# Shaping a minibinder for threonylcarbamoyl-AMP synthase

Threonylcarbamoyl-AMP synthase is an enzyme that makes a precursor for a tRNA modification. Our target comes from unclassified Gammaproteobacteria, and the site of interest combines hydrophobic side chains on strands with loops rich in polar and charged groups.

Target sequence: MKESNNVAGVLKSGGVIAYPTDTVYGLGCDPNNKNAVNKLLKIKQRPEEMGLILLGSSISGIEDWIDIDNDQKTVLESESSIPTTYLAPKTGSAPSWITGKHSSVAIRVTQKDPIPFFHALLGSPIVSTSANYYGETELKSFEEVQEVLLGIVDFIVEGSTAASSKPSRIVDILTNDVIRG

Starting minibinder, 72 residues: GDIEEAERLLAEADELVKRTGHDRHWVLAMEGYEALAQAEKPGTPEAFENLRRIIEDLKRYVALLRRIEAAQ

Backbone model:
């Protein structure tokens, strides 16, 4: 379909897209493309040292970035009714433009569209952050994103945000410590 | 008020991370800095409600970090 082809070309060429997630619109790009990530950080006005979250249908494409065993992989890749972001110890192969100043990779695995499609295109999870300027109100609809980011991002995927309005759980894969809002 | 409390909790968390070497829930701290930034602009009731929610999460995070430090 035409929209799928436009998104594919943009992502593969190092572009930044806006796309709907479970809660709000997100910004995304190829995590392996340093220039794409730098562009995303400039759009977001986000300090590089803060780190970025990855969103994928599995850990395929970033296995070398994280130091976990097979049981931990099974936990990380299990999808639950509660959206969960895992913090997994990084390796020396993890890009510094993803991990920032931190010792771990933040990764969420989900089978909810459009994430499996992006993962298949990139061969890896996609960078994910909210589609608003740092410190501004999150953008929740296609119309809001168009008003703010048209001409700034390389492509805006039309869609609605999911019914879930709750932030994801954050879990340390090593200790299973959970801090929830 | 809530802005000052969030600033104090984030500063305490940052110091505890430095002392313990445990950057455990760093995503939460980064969300806290963004919530603080949203509330410091002429904010909406939603921004302040979000800040209050984040403050409760930060209290739990600081408590976790304090326990880690005490165990070292």
């Amino acid at each position: 379909m035409k929209e799928s082809n436009n998104v594919a070309g943009v992502l593969k060429s190092g572009g930044v897209i806006a796309y709907p997630t479970d809660t709000v619109y997100g910004l995304g790009c190829d995590p392996n493309n340093k220039n794409a990530v730098n562009k995303l950080l400039k759009i977001k006005q986000r300090p590089e040292e803060m780190g970025l979250i990855l969103l994928g249908s599995s850990i395929s494409g970033i296995e070398d970035w994280i130091d976990i065993d097979n049981d931990q992989k099974t936990v990380l890749e299990s999808e639950s009714s509660i959206p969960t972001t895992y913090l997994a110890p990084k390796t020396g192969s993890a890009p510094s433009w993803i991990t920032g100043k931190h010792s771990s990779v933040a990764i969420r695995v989900t089978q909810k569209d459009p994430i499996p499609f992006f993962h298949a295109l990139l061969g890896s999870p996609i960078v994910s952050t909210s589609a608003n300027y740092y410190g501004e109100t999150e953008l929740k609809s296609f119309e809001e994103v168009q008003e703010v980011l048209l001409g700034i991002v390389d492509f805006i995927v039309e869609g609605s945000t999911a019914a879930s309005s709750k932030p994801s759980r954050i879990v340390d894969i090593l200790t299973n410590d959970v801090i929830r809002g | 008020g809530d802005i000052e409390e969030a600033e104090r909790l984030l500063a305490e968390a940052d110091e505890l991370v430095k002392r313990t070497g445990h950057d455990r829930h760093w995503v939460l701290a980064m969300e806290g800095y963004e919530a603080l930034a949203q509330a410091e602009k002429p904010g909406t009731p939603e921004a302040f409600e979000n800040l209050r929610r984040i403050i409760e999460d930060l209290k739990r995070y600081v408590a976790l970090l304090r326990r880690i430090e005490a165990a070292q």

Each trial makes one or more substitutions in the parent, meaning the best binder so far. All structures and outcomes here reflect a prediction model's view of the interface, and none is a laboratory measurement.

## Trial 1: What does glutamate 34 to aspartate do?

Glu34, on the binder's second helix, forms a salt bridge with target Lys44, hydrogen-bonds to target Asn132 and rests against target Tyr134.

Result: Predicted binding is weaker, and the binder cannot be placed reliably. Aspartate keeps the charge but is a carbon shorter, so reach may matter here.

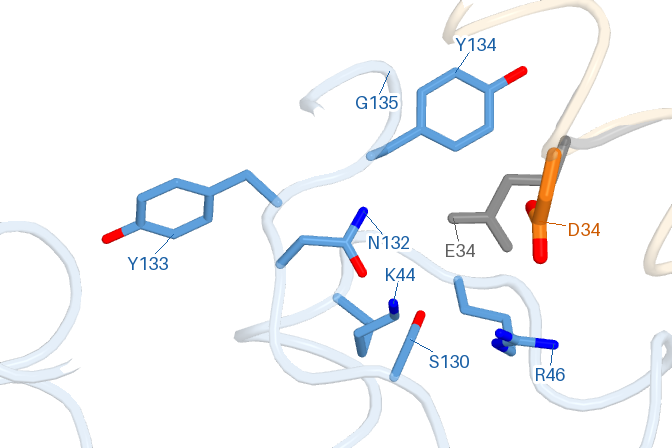
Glutamate 34 to aspartate near target Lys44, Asn132 and Tyr134, with the old side chain gray, the new one orange and target residues blue. These views use one predicted model apiece and draw its polar contacts as dashes; some don't hold up in repeat predictions, and the text doesn't count them.

## Trial 2: What about histidine 25 to isoleucine with arginine 60 to serine?

The binder's loop residue His25 lies against target Ile179, which Arg60 on the binder's third helix only grazes.

Result: Predicted affinity decreases. No dependable arrangement of the complex emerges, so the contacts cannot say which substitution is responsible.

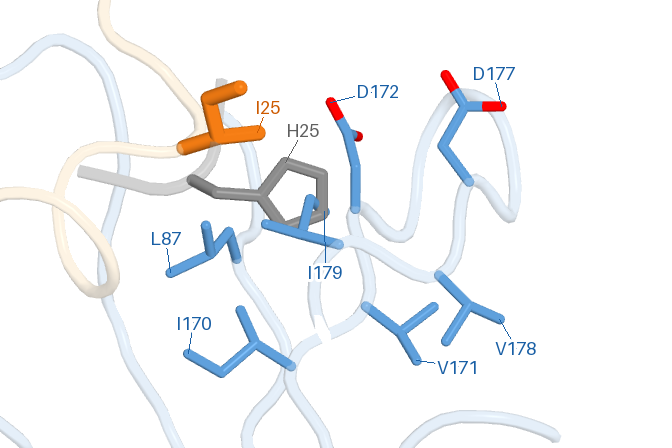
Histidine 25 to isoleucine, with target Leu87, Asp172 and Ile179.

## Trial 3: How do leucine 28 to isoleucine and tyrosine 33 to histidine fare?

Both sit on the binder's second helix, where Leu28 contacts target Ile179 and Tyr33 brushes target Tyr134.

Result: Predicted binding is much stronger, and this design becomes the parent. Binder Ile28 keeps the contact with target Ile179, while His33 makes a backbone hydrogen bond with target Tyr134. Farther away, binder Asp23 gains a backbone hydrogen bond to target Ser103, as does Arg24 to target Ser103 and Ser104, although Val27 leaves target Ile53. The binder may be seating its loop better, but neither substitution can take the credit alone.

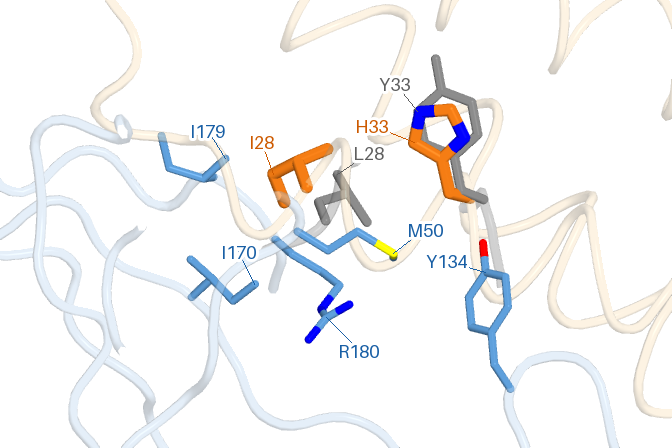
Leucine 28 to isoleucine and tyrosine 33 to histidine, with target Ile179 and Tyr134.

## Trial 4: What follows from arginine 24 to asparagine and methionine 30 to valine?

Besides its backbone bonds, binder Arg24 forms a salt bridge with target Asp172 and lies along target Leu174. Binder Met30 touches target Arg46 and Met50.

Result: The pair weakens predicted binding. Binder Asn24 hydrogen-bonds to target Asp172 in place of the salt bridge, and Val30 retains only target Met50. Lost charge and reach probably outweigh the contacts gained nearby.

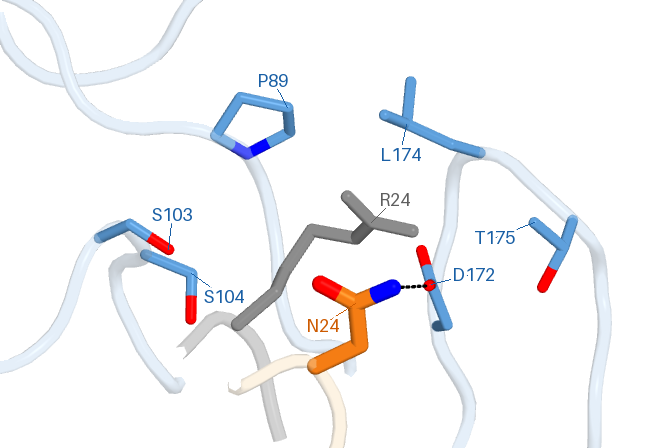
Arginine 24 to asparagine, with target Ser104, Asp172 and Leu174.

## Trial 5: What does glutamate 46 to tryptophan change?

Glu46, on the binder's third helix, forms a salt bridge with target Lys140.

Result: Predicted affinity decreases sharply, leaving the binder's position uncertain. A bulky, neutral ring cannot make that salt bridge, which is a plausible cause.

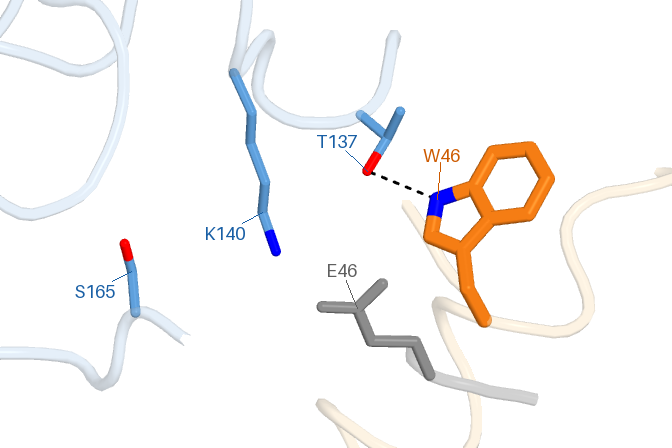
Glutamate 46 to tryptophan, with target Thr137, Lys140 and Ser165.

## Trial 6: How does glutamine 38 to histidine fare?

From the binder's second helix, Gln38 rests on target Gly135 and hydrogen-bonds to the backbone of target Glu136.

Result: Predicted binding is weaker. Binder His38 lies along the same loop and bonds to target Thr137, but the bond to target Glu136 goes, as does that between binder His33 and target Tyr134. The ring may fit this loop less well than a flexible amide.

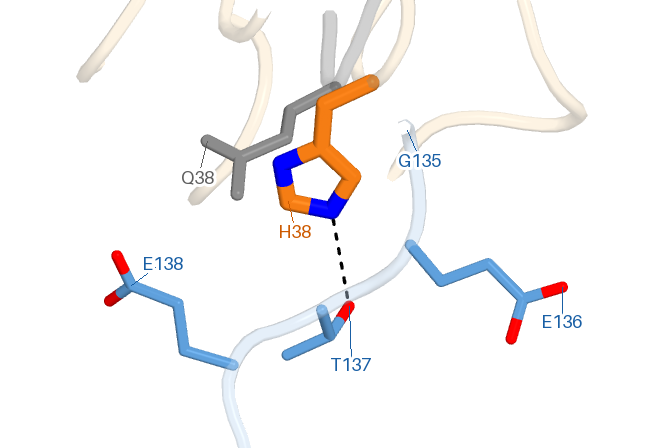
Glutamine 38 to histidine, with target Gly135, Glu136 and Thr137.

## Trial 7: What about glutamine 38 to aspartate?

The parent still has Gln38, facing target Gly135 and Glu136.

Result: There is a large decrease in predicted affinity. Binder Asp38 loses glutamine's contacts and sits close to target Glu138, suggesting repulsion between negative charges. Hydrogen bonds from the binder's loop to target Ser103 and Asp172 also disappear.

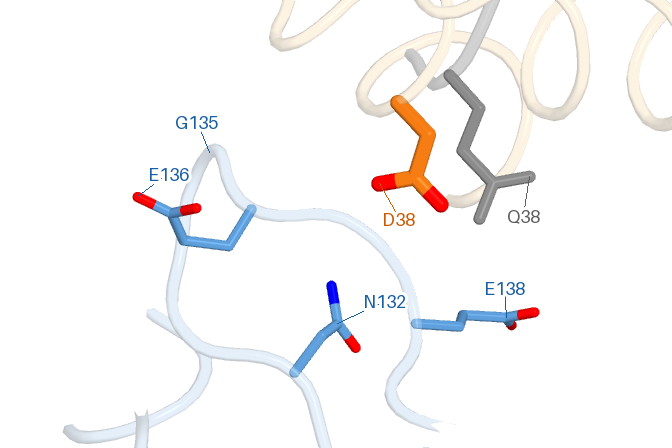
Glutamine 38 to aspartate, with target Gly135, Glu136 and Glu138.

## Trial 8: What do histidine 25 to leucine, tryptophan 26 to phenylalanine and lysine 41 to arginine do?

Binder His25 touches target Leu87 and Ile179 and hydrogen-bonds to target Asp172. Binder Trp26 nestles among target Met50, Gly51, Leu52, His102 and Ala106, bonding to target Ser104. Binder Lys41 pairs with target Glu136.

Result: Predicted binding is far weaker, with no trustworthy placement. Leucine and phenylalanine cannot form the old side-chain hydrogen bonds, which may contribute, but the substitutions are not tested separately.

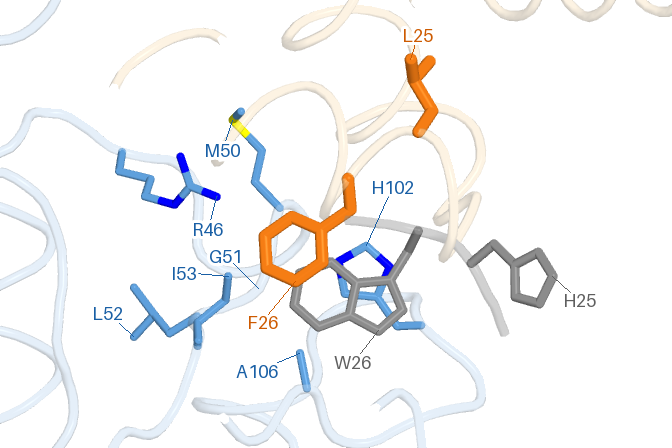
Tryptophan 26 to phenylalanine and histidine 25 to leucine, with target Met50, Gly51, His102 and Ala106.

## Trial 9: What about tryptophan 26 to phenylalanine with histidine 33 to tyrosine?

Binder Trp26 bonds to target Ser104, and binder His33 to target Tyr134. Tyrosine is the starting residue at position 33.

Result: Predicted affinity falls steeply, and the model cannot settle on a complex. Phenylalanine may underfill the pocket, though undoing part of trial 3 could also matter.

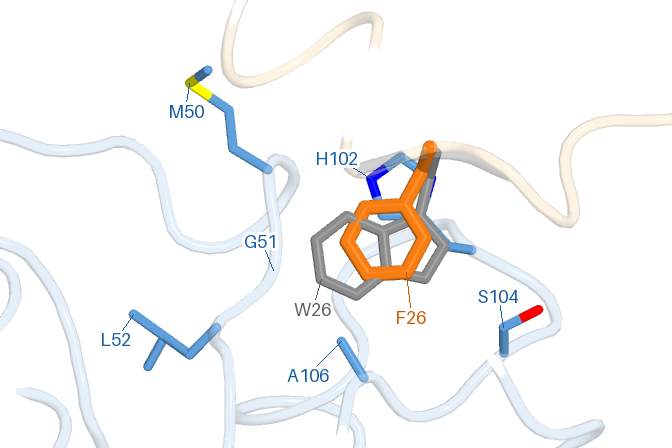
Tryptophan 26 to phenylalanine, with target Met50, His102 and Ser104.

## Trial 10: How do aspartate 23 to alanine, glutamate 31 to aspartate and lysine 41 to serine fare?

Binder Asp23 hydrogen-bonds to target His102 and Ser103. Binder Glu31 and Lys41 form salt bridges with target Arg180 and Glu136, respectively.

Result: Much weaker binding is predicted, with no reliable geometry. Each substitution shortens a side chain that has a polar partner, so several losses may add up.

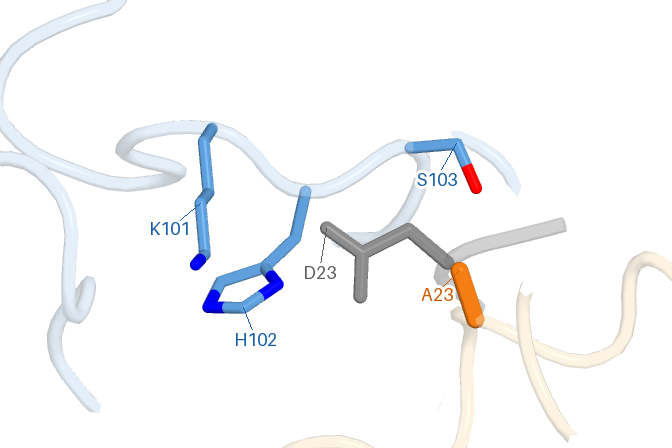
Aspartate 23 to alanine, with target Lys101, His102 and Ser103.

## Trial 11: What does arginine 60 to lysine do?

Binder Arg60 makes only glancing contact with target Ile179.

Result: Predicted affinity is essentially unchanged, and the parent stays. Binder Lys60 has no lasting target contact, consistent with a peripheral position that accepts either positive side chain.

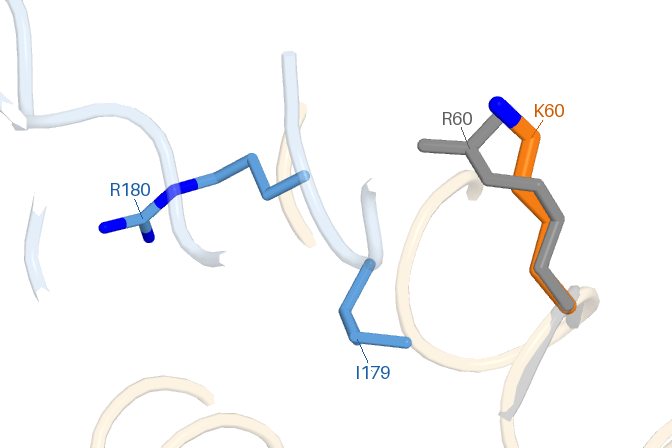
Arginine 60 to lysine, with target Ile179 and Arg180.

## Trial 12: What follows from histidine 25 to asparagine, histidine 33 to serine and lysine 41 to arginine?

Binder His25 and His33 hydrogen-bond to target Asp172 and Tyr134, respectively. Binder Lys41 touches target Gly135 and pairs with target Glu136.

Result: Predicted binding weakens greatly. Binder Asn25 still touches target Leu87 and Ile179, Ser33 skims target Met50, and Arg41 rests on target Gly135. Those hydrogen bonds and the salt bridge are gone, however, and their combined loss may explain the drop.

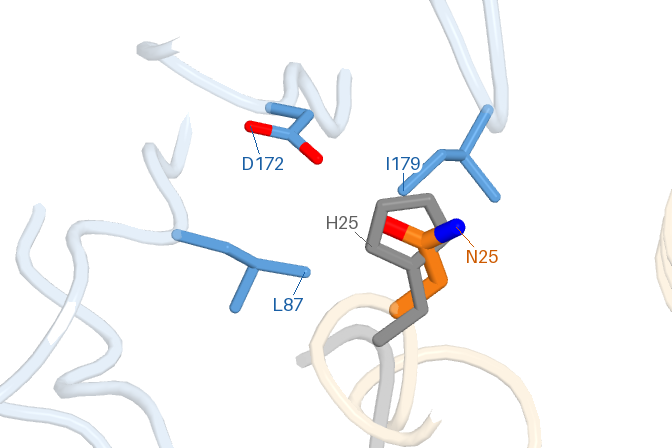
Histidine 25 to asparagine, with target Leu87, Asp172 and Ile179.

## Trial 13: What about methionine 30 to glutamine with glutamine 38 to tyrosine?

Binder Met30 lies against target Arg46 and Met50, while binder Gln38 meets target Gly135 and Glu136.

Result: Predicted affinity decreases markedly, and the binding arrangement is unresolved. Added polarity at position 30, added bulk at 38, or both could be responsible.

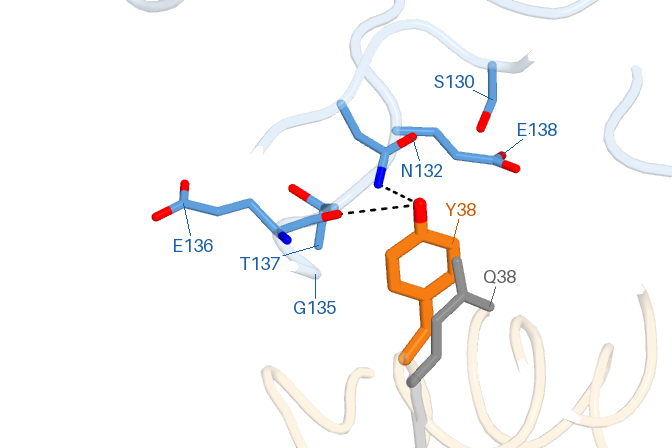
Glutamine 38 to tyrosine, with target Gly135, Glu136 and Glu138.

## Trial 14: What do aspartate 23 to alanine, isoleucine 54 to arginine and arginine 60 to lysine do?

Binder Asp23 engages target His102 and Ser103. Binder Ile54 and Arg60 lightly touch target Arg180 and Ile179, respectively.

Result: Predicted binding is much weaker, without a dependable structure. Since binder Lys60 is tolerated alone, suspicion falls on removing aspartate's polar group or placing a positive charge near target Arg180.

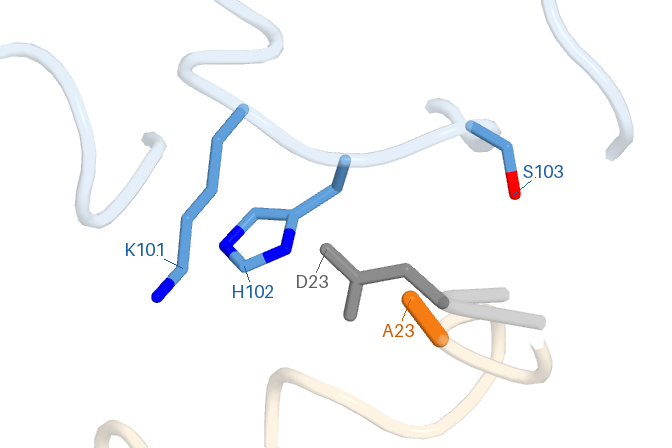
Aspartate 23 to alanine, beside target His102 and Ser103.

## Trial 15: How does proline 42 to alanine fare?

Pro42, toward the end of the binder's second helix, has no persistent target contact.

Result: Predicted affinity increases, and Ala42 is carried into the new parent. It only brushes target Gly135, Glu136 and Thr137, so contacts explain little. Alanine suits a helix better than proline and may steady this end.

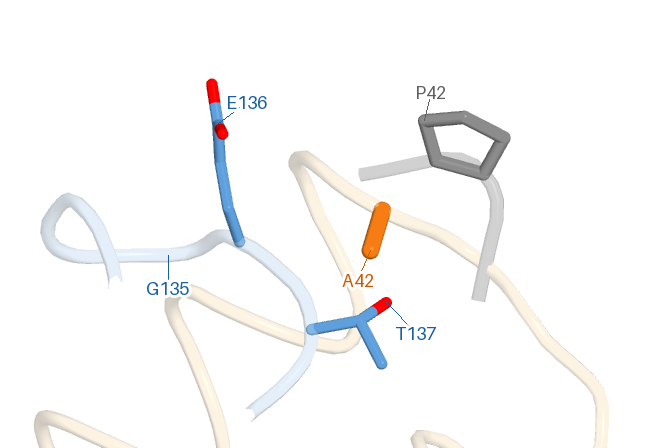
Proline 42 to alanine, with target Gly135, Glu136 and Thr137.

## Trial 16: What does aspartate 2 to glutamate do?

Asp2, on the binder's first helix, makes no regular contact with the target.

Result: Predicted binding stays about level, so the parent is kept. Binder Glu2 also lies away from the interface and has the same charge, which probably explains the outcome.

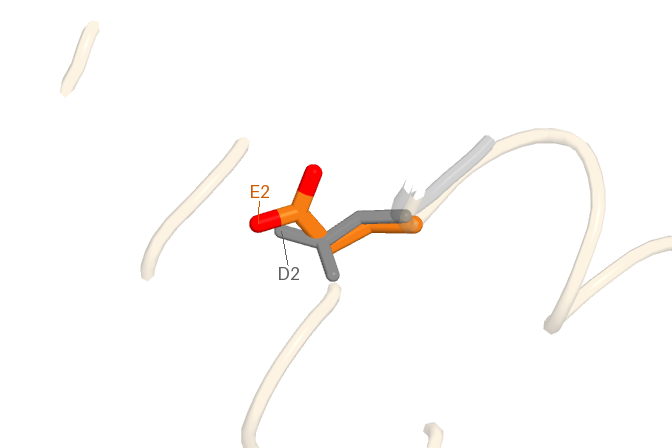
Aspartate 2 to glutamate, with no target residue near enough to draw.

## Trial 17: What about glutamate 34 to aspartate, arginine 53 to aspartate and leucine 64 to lysine?

In this parent, binder Glu34 pairs with target Arg46 and touches target Met50 and Tyr134. Binder Arg53 and Leu64 have no consistent target partners.

Result: Predicted affinity decreases greatly. Binder Asp34 keeps the salt bridge but loses its other contacts, and the binder's loop loses backbone bonds to target Ser103. New salt bridges, including binder Lys64 with target Asp177, apparently do not compensate. This echoes trial 1, though any of the substitutions could contribute.

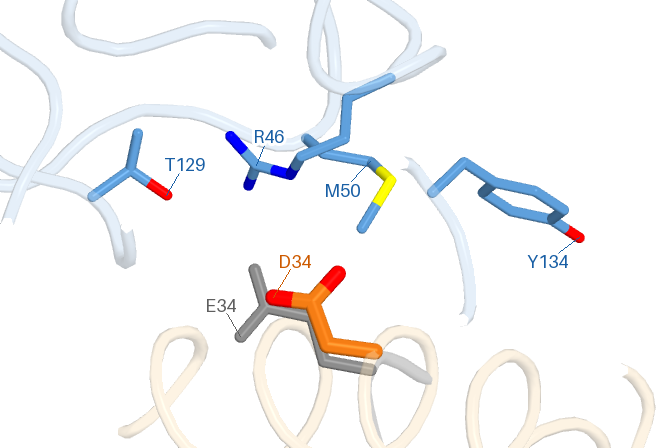
Glutamate 34 to aspartate, with target Arg46, Met50 and Tyr134.

## Trial 18: How do aspartate 2 to glutamate, histidine 22 to phenylalanine and alanine 35 to arginine fare?

None of these binder residues holds a lasting target contact. Asp2 is on the first helix, His22 in the following loop and Ala35 on the second helix.

Result: Predicted binding is stronger, and all three substitutions are kept. Binder Arg35 forms a salt bridge with target Glu138 and hydrogen-bonds to the backbone of target Ser165, a residue that binder Glu46 now bonds to as well. Binder Glu2 and Phe22 find no steady partners. Arginine is the likeliest contributor, but it is never tested alone.

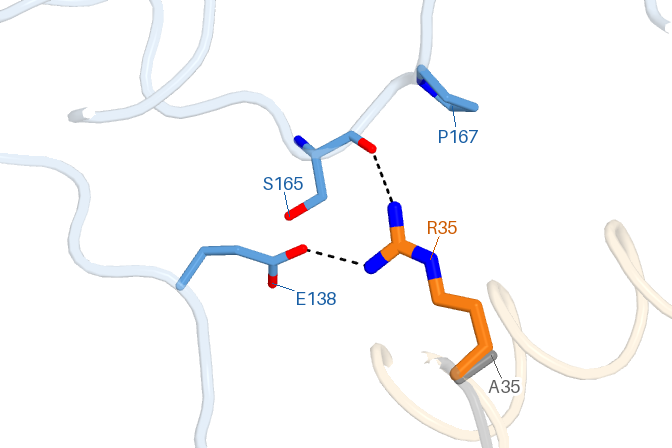
Alanine 35 to arginine, with target Glu138, Ser165 and Pro167.

## What this target wants from a binder

The best design comes from trial 18, and its predicted binding is much stronger than the starting binder's. It carries Ile28 and His33 from trial 3, Ala42 from trial 15, and Glu2, Phe22 and Arg35 from trial 18.

Final sequence: GEIEEAERLLAEADELVKRTGFDRHWVIAMEGHERLAQAEKAGTPEAFENLRRIIEDLKRYVALLRRIEAAQ

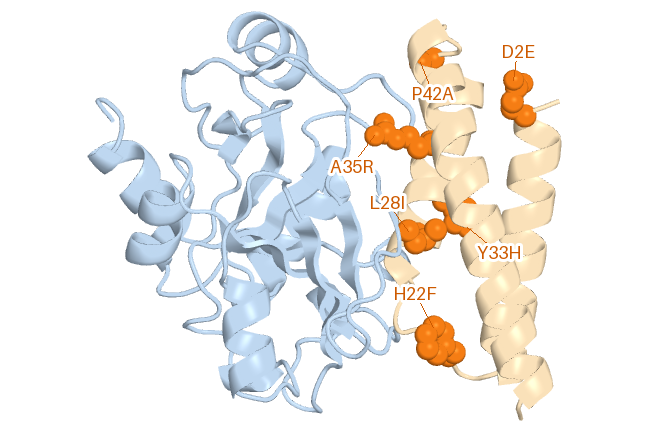
The final complex, with the target pale blue, the binder pale orange and side chains that differ from the start as orange spheres.

The predictions favor an interface carried by binder residues 23 to 25 and the second helix. At its center, binder Trp26 combines a large ring with hydrogen bonding to target Ser104, while binder Val27, Ile28 and Met30 cover hydrophobic target residues, including Met50, Leu87, Ile170 and Ile179. Beside them, polar binder residues Asp23, Arg24 and His25 hold target His102, Ser103, Ser104 and Asp172.

Around this center, the favored designs use long, complementary charges: binder Glu31, Glu34 and Glu46 meet target Arg180, Arg46 and Lys140, while binder Arg35 and Lys41 meet target Glu138 and Glu136. Along the target's Tyr134 loop, they have binder His33, a neutral amide at position 38 and alanine rather than proline at 42.

The predictions argue against shortening binder Glu34, putting tryptophan at 46, or placing histidine or especially aspartate at 38. With less certainty, because those substitutions come in groups, they also discourage shrinking binder Trp26 or replacing the polar residues at 23 to 25.